# Designing a nanobody against ribosomal protein bL21

The target is bacterial large ribosomal subunit protein bL21: MYAVIETGGKQYRVSPGDTIVVETLAGDAGAAVEFDKVLAIGKDDGELVVGKDVAGAKVKGSIKGHDRAPKILVFKFKRKKQYKKTIGHRQNQTSVTIAEILA

The starting nanobody, numbered sequentially along its chain: QVQLQESGGGLVQAGGSLRLSCAVSGSSSLPDLMGWYRQAPGKQREFVASIFSSGITDYRDSVKGRFTISRDNAKNTVYLQMNSLKPEDTAVYYCNAVDFSSSSAADVDKYWGQGTQVTVSS

All structures and changes in binding described here come from computation, not experiment.

1. What happens with arginine in place of the binder's Ser54, in CDR2, and glutamine in place of Ser102, in CDR3? The parent, for now the starting design, has no reliable pose, so neither serine has known contacts. The result is a predicted loss, with no settled structure to explain it.

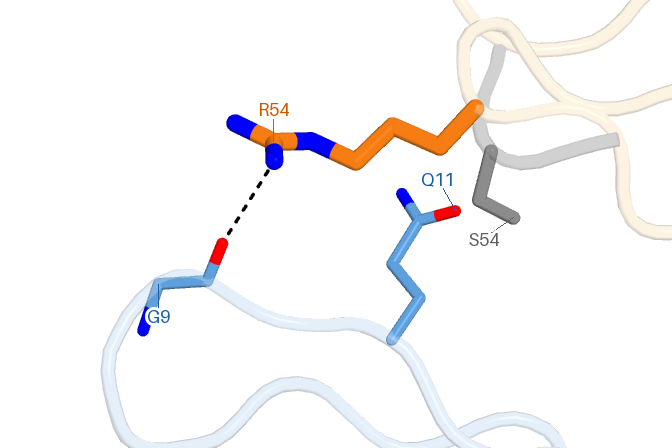
Arginine in place of Ser54, with target Gly9 and Gln11; in close-ups the old side chain is gray, the new one orange and the target blue. These views use one predicted model apiece and draw its polar contacts as dashes; the text goes by what most predictions agree on, which may be fewer bonds.

2. How about threonine in place of Ser53, in CDR2, and leucine in place of Val108, in CDR3? Each adds one carbon to a residue with no known partner. This candidate is expected to be a weaker binder, and its placement remains uncertain.

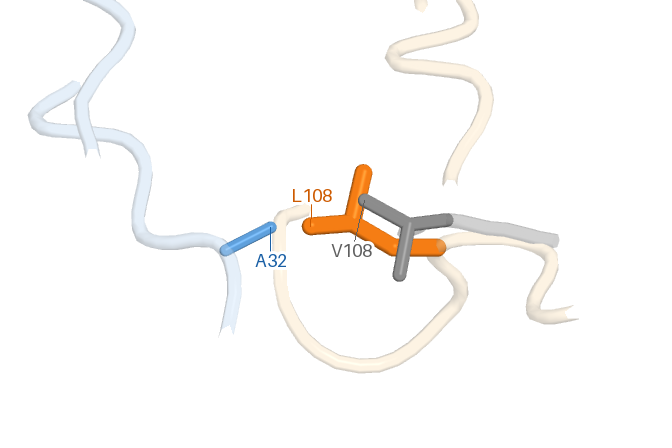
Leucine in place of Val108, with target Ala32.

3. Does it matter if CDR3 carries glutamate in place of Lys110? This reverses a charge whose contacts are unknown. Predicted binding stays about the same, no dependable pose emerges, and the parent is kept.

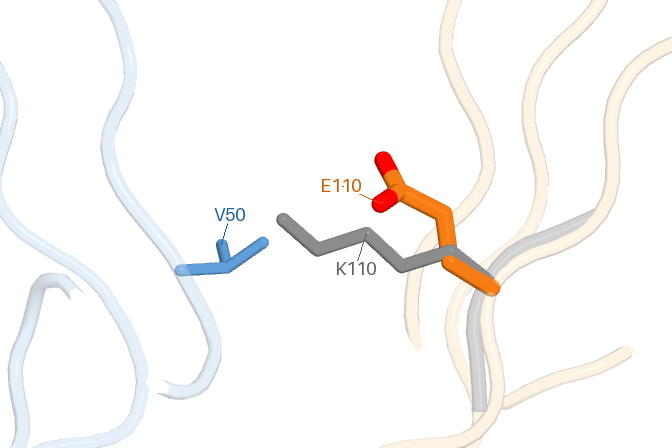
Glutamate in place of Lys110, with target Val50.

4. What does tyrosine in place of both Ser102 and Val108 do? Two large rings enter CDR3 at sites with no established contacts. A predicted loss follows, again without a trustworthy pose to interpret.

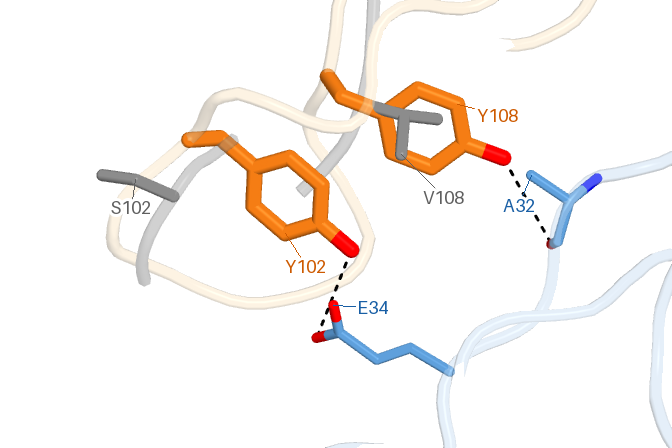
Tyrosines in place of Ser102 and Val108, with target Ala32 and Glu34.

5. And glycine in place of Ser50, in CDR2, with isoleucine in place of Val108? Neither old residue has a known partner. Predicted binding is essentially unchanged, so the parent stays. Neither new residue touches the target consistently.

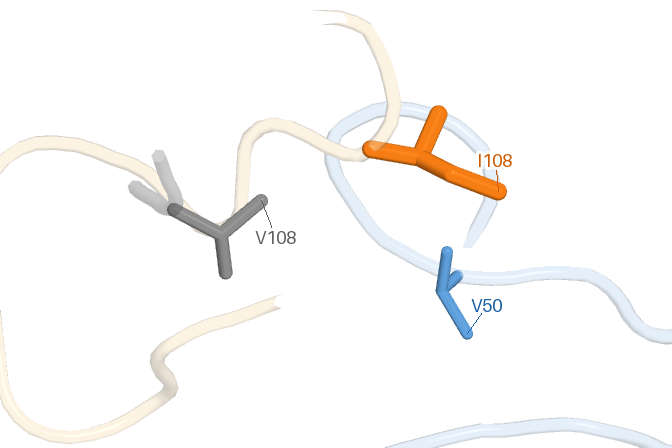
Isoleucine in place of Val108, with target Val50.

6. What comes of asparagine in place of Ser54 and aspartate in place of Ser101, in CDR3? These serines also lack defined contacts. The candidate is expected to be a weaker binder, and its pose is too uncertain to say why.

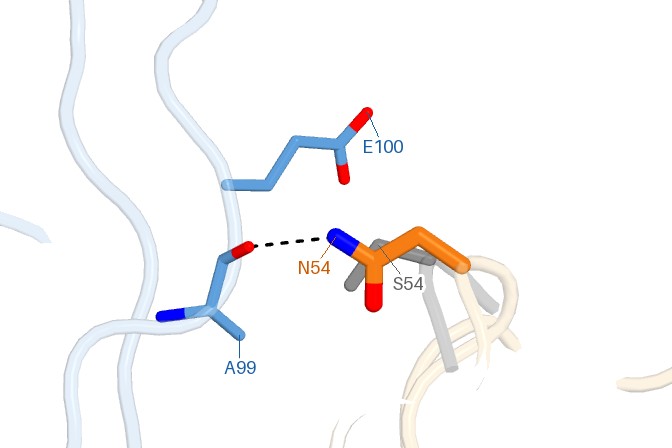
Asparagine in place of Ser54, with target Ala99 and Glu100.

7. What about tyrosine in place of Phe100, in CDR3? This adds only a hydroxyl to a ring with no known contacts. It brings a predicted gain, and the candidate becomes the parent. Tyr100 rests against the target's Leu39 and hydrogen-bonds to its backbone. The hydroxyl probably fixes the ring in position, since a hydrogen bond demands a more specific geometry than nonpolar contact does.

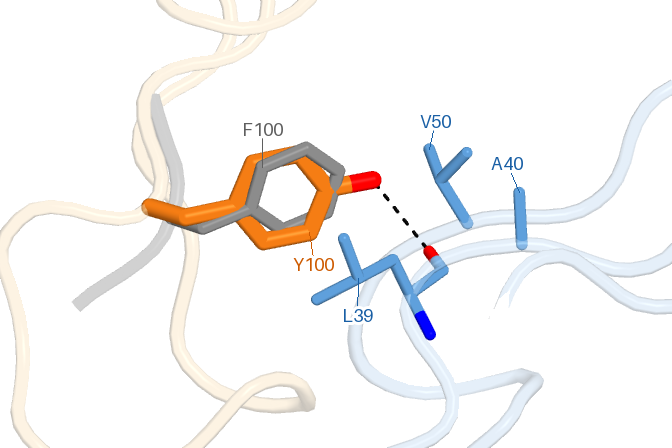
Tyrosine in place of Phe100, with target Leu39, Ala40 and Val50.

8. How does CDR2 respond to lysine in place of Phe52 and leucine in place of Ile56? In the new parent, Phe52 nestles against the target's Val4, Gln11, Leu39 and Ala40, while Ile56 lies along target Val4, Gln11, Tyr12 and Arg13. The predicted loss is large, and the pose becomes unreliable. A charge likely suits Phe52's mostly nonpolar patch poorly, though leucine's different branching could also matter.

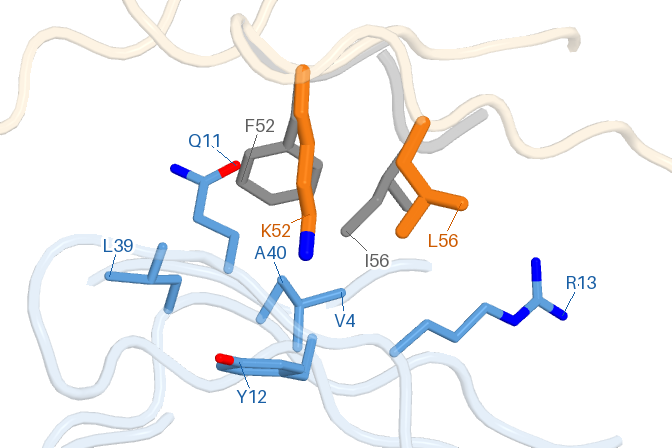
Lysine in place of Phe52 and leucine in place of Ile56, with target Val4, Gln11, Tyr12, Arg13, Leu39 and Ala40.

9. What follows from threonine in place of Ser54 and phenylalanine in place of Tyr100? Ser54 touches and hydrogen-bonds to the target's Gln11, and Tyr100 holds the backbone of target Leu39. This candidate is expected to be a much weaker binder, with no settled pose. Undoing candidate 7's substitution is a plausible cause, but threonine's share is unknown.

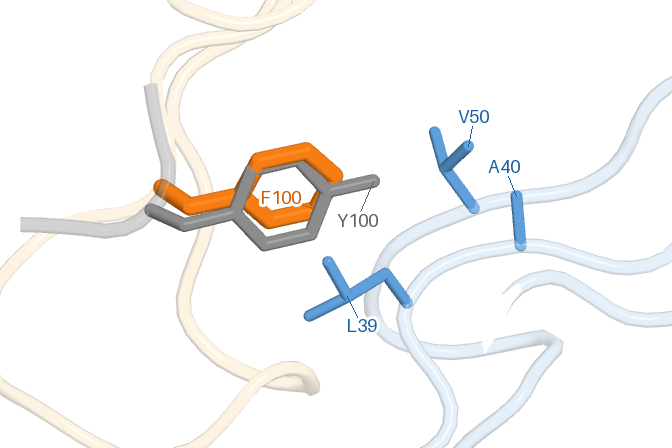
Phenylalanine in place of Tyr100, with target Leu39, Ala40 and Val50.

10. What is the effect of leucine in place of Phe52 and methionine in place of Ala105, in CDR3? Both old residues contact the target's Leu39, and Phe52 also reaches Val4, Gln11 and Ala40. A large predicted loss results, and the placement is no longer clear. Leucine may cover less of the patch than the ring does, or methionine may crowd a space that fits alanine.

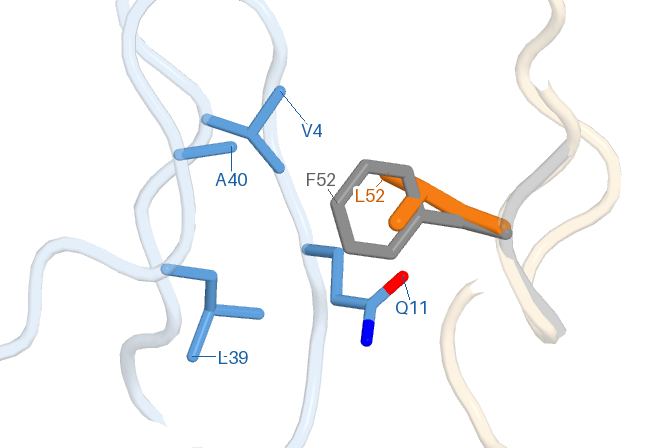
Leucine in place of Phe52, with target Val4, Gln11, Leu39 and Ala40.

11. How does the design fare with serine in place of Ala105 and tyrosine in place of Val108? Ala105 leans on the target's Leu39, and Val108 on its Gly51. It is expected to be a far weaker binder and has no dependable pose. These close contacts may need compact, nonpolar side chains, although the two substitutions cannot be separated.

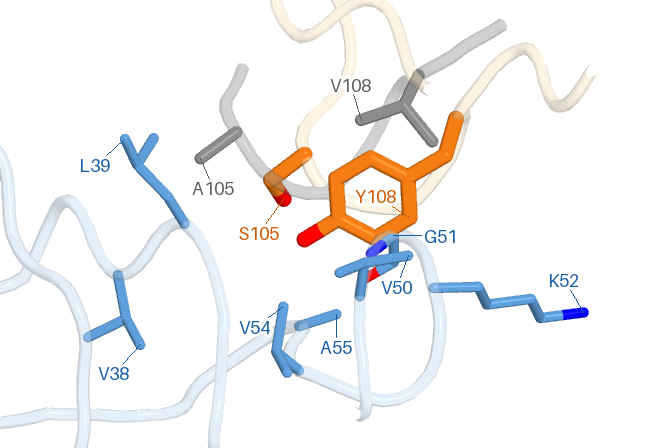
Serine in place of Ala105 and tyrosine in place of Val108, with target residues including Leu39, Gly51 and Lys52.

12. What about leucine in place of Ile56 alongside serine in place of Tyr100? Ile56 spans the target's Val4 and Gln11 through Arg13, while Tyr100 engages target Leu39. The pair gives a large predicted loss and an uncertain pose. Serine keeps a hydroxyl but is probably too short to reach tyrosine's partner, and Leu56 may contribute too.

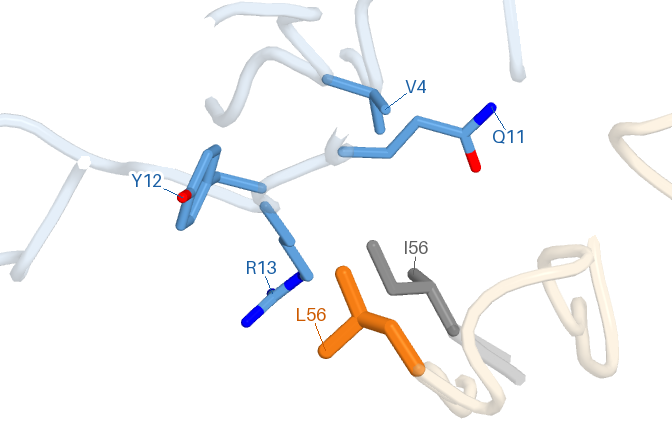
Leucine in place of Ile56, with target Val4, Gln11, Tyr12 and Arg13.

13. What happens with leucine in place of Ser50 and aspartate in place of Ser53? The serines only graze the target, at Leu48 and Gln11 respectively. The outcome is a predicted loss. Leu50 now presses against target Leu48, and Asp53 still just brushes Gln11, so the contacts do not account for the decline.

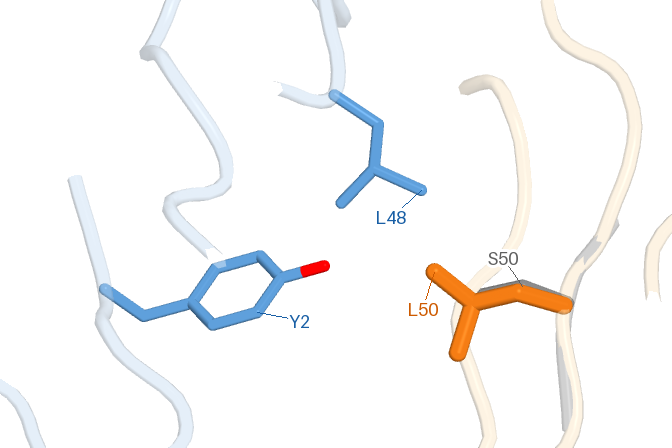
Leucine in place of Ser50, with target Tyr2 and Leu48.

14. And phenylalanine in place of Tyr100, with alanine in place of Lys110? Tyr100 bonds to the target's Leu39 backbone, whereas Lys110 only skims target Val50. This candidate is expected to be a much weaker binder, and its pose is unresolved. Since the lysine makes so little contact, the missing hydroxyl is the likelier cause.

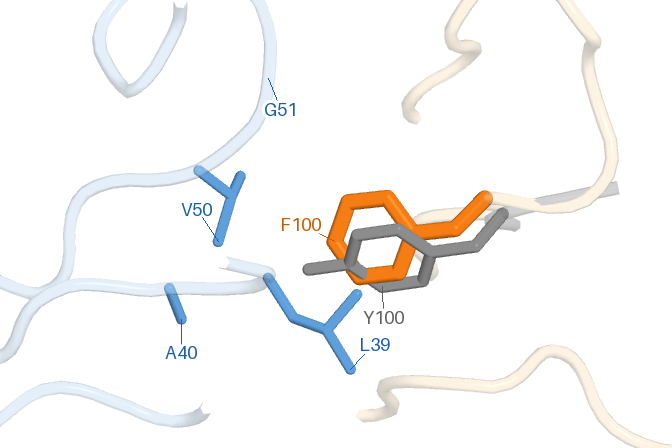
Phenylalanine in place of Tyr100, with target Leu39, Ala40, Val50 and Gly51.

15. How does CDR3 take isoleucine in place of Val98 and leucine in place of Tyr100? Val98 sits against the target's Val50, and Tyr100 against its Leu39. Another large predicted loss follows, with no reliable pose. Leucine offers neither a ring nor a side-chain hydrogen bond, which may be explanation enough, but Ile98 is not tested alone.

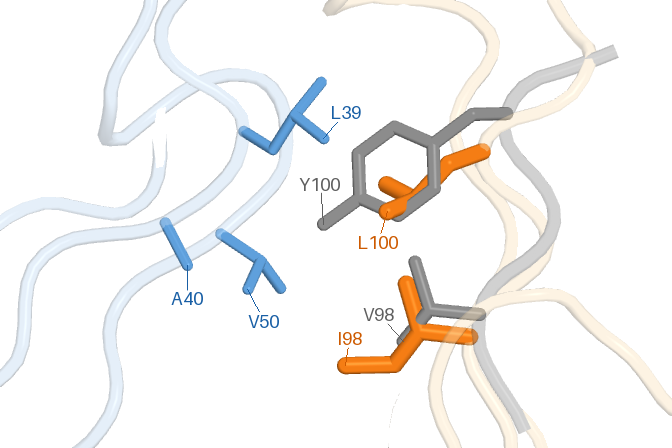
Leucine in place of Tyr100 and isoleucine in place of Val98, with target Leu39, Ala40 and Val50.

16. What do glycine in place of Ser54 and isoleucine in place of Asp58 do in CDR2? Ser54 hydrogen-bonds to the target's Gln11. Asp58 touches and hydrogen-bonds to target Tyr2 and forms a salt bridge with target Arg13. The candidate is expected to be a stronger binder and becomes the parent. Gly54 bonds to Gln11 through its backbone, while Ile58 keeps only the packing against Tyr2. The binder's Ile56 leaves target Val4, its Thr57 loses a backbone hydrogen bond to target Arg13, and its Glu46 nears the like-charged target Glu47. These contacts do not explain the result, though glycine might relax the loop.

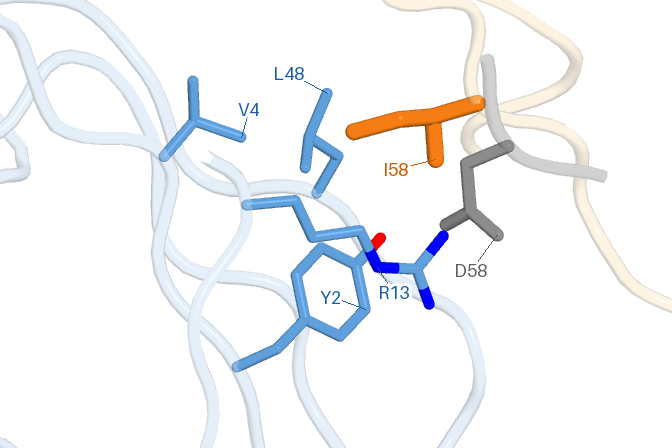
Isoleucine in place of Asp58, with target Tyr2, Val4, Arg13 and Leu48.

17. What about tyrosine in place of Ser53 and asparagine in place of Ile58? In this parent, Ser53 hydrogen-bonds to the target's Gln11, and Ile58 rests on its Tyr2. The result is a predicted gain, and both substitutions are carried forward. Tyr53 lies against Gln11 and hydrogen-bonds to both it and target Glu6. Asn58 stays on Tyr2 and adds a hydrogen bond to target Arg13. The binder's Ile56 and Thr57 recover their lost contacts, while its Val98 and Lys110 leave target Val50. The richer hydrogen bonding probably helps, but neither substitution can take sole credit.

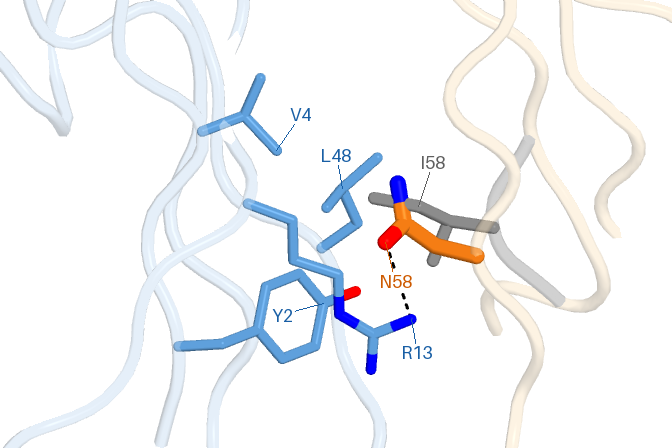
Asparagine in place of Ile58, with target Tyr2, Val4, Arg13 and Leu48.

18. With CDR2 remodelled, what does phenylalanine in place of Tyr100 do on its own? Tyr100 still touches the target's Leu39 and bonds to its backbone. The predicted loss is large. Phe100 keeps the packing but lacks the hydrogen bond. Two others also vanish, from binder Tyr53 to target Gln11 and between the backbones of binder Ala106 and target Lys52. One hydroxyl therefore appears to steady both loops.

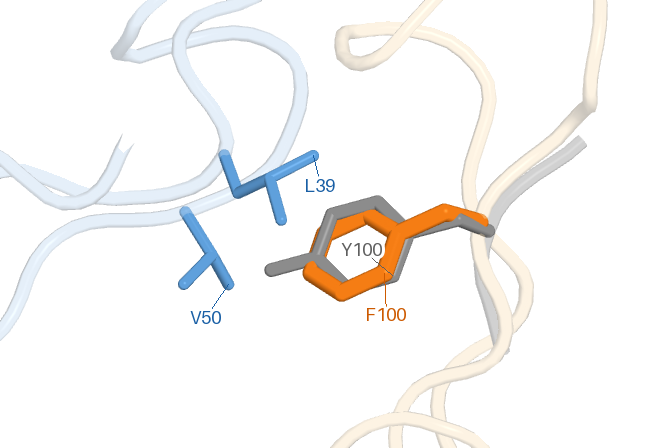
Phenylalanine in place of Tyr100, with target Leu39 and Val50.

The best design is candidate 17, which carries Tyr53, Gly54, Asn58 and Tyr100. Its modelled interface is well defined, and it is expected to be a far stronger binder than the start.

Its sequence is: QVQLQESGGGLVQAGGSLRLSCAVSGSSSLPDLMGWYRQAPGKQREFVASIFYGGITNYRDSVKGRFTISRDNAKNTVYLQMNSLKPEDTAVYYCNAVDYSSSSAADVDKYWGQGTQVTVSS

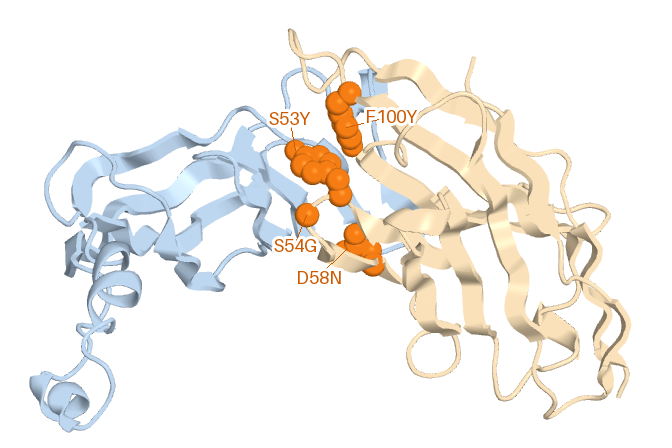
The final complex, with the target pale blue, the binder pale orange and side chains that differ from the start as orange spheres.

The predictions most clearly favor tyrosine at binder position 100, where it both covers the target's Leu39 and hydrogen-bonds to its backbone. Around it, they favor binder Phe52 on the target's Val4, Leu39 and Ala40, Ile56 along the target strand from Gln11 to Arg13, and compact Ala105 and Val108 against target Leu39 and Gly51. Those four preferences rest on paired substitutions and are less certain.

Along CDR2, the favored pattern is hydrogen bonding: Tyr53 and the Gly54 backbone to target Gln11, Tyr53 to target Glu6, and Asn58 and the Thr57 backbone to target Arg13. The framework contributes too, with Phe47 against target Glu47 and Leu48, and Arg60 forming a salt bridge with that glutamate, though neither position is varied.

Above all, the predictions argue against replacing Tyr100, even with phenylalanine. More tentatively, they disfavor lysine or leucine at binder position 52, leucine at 56, serine or methionine at 105, and a bulky ring at 108.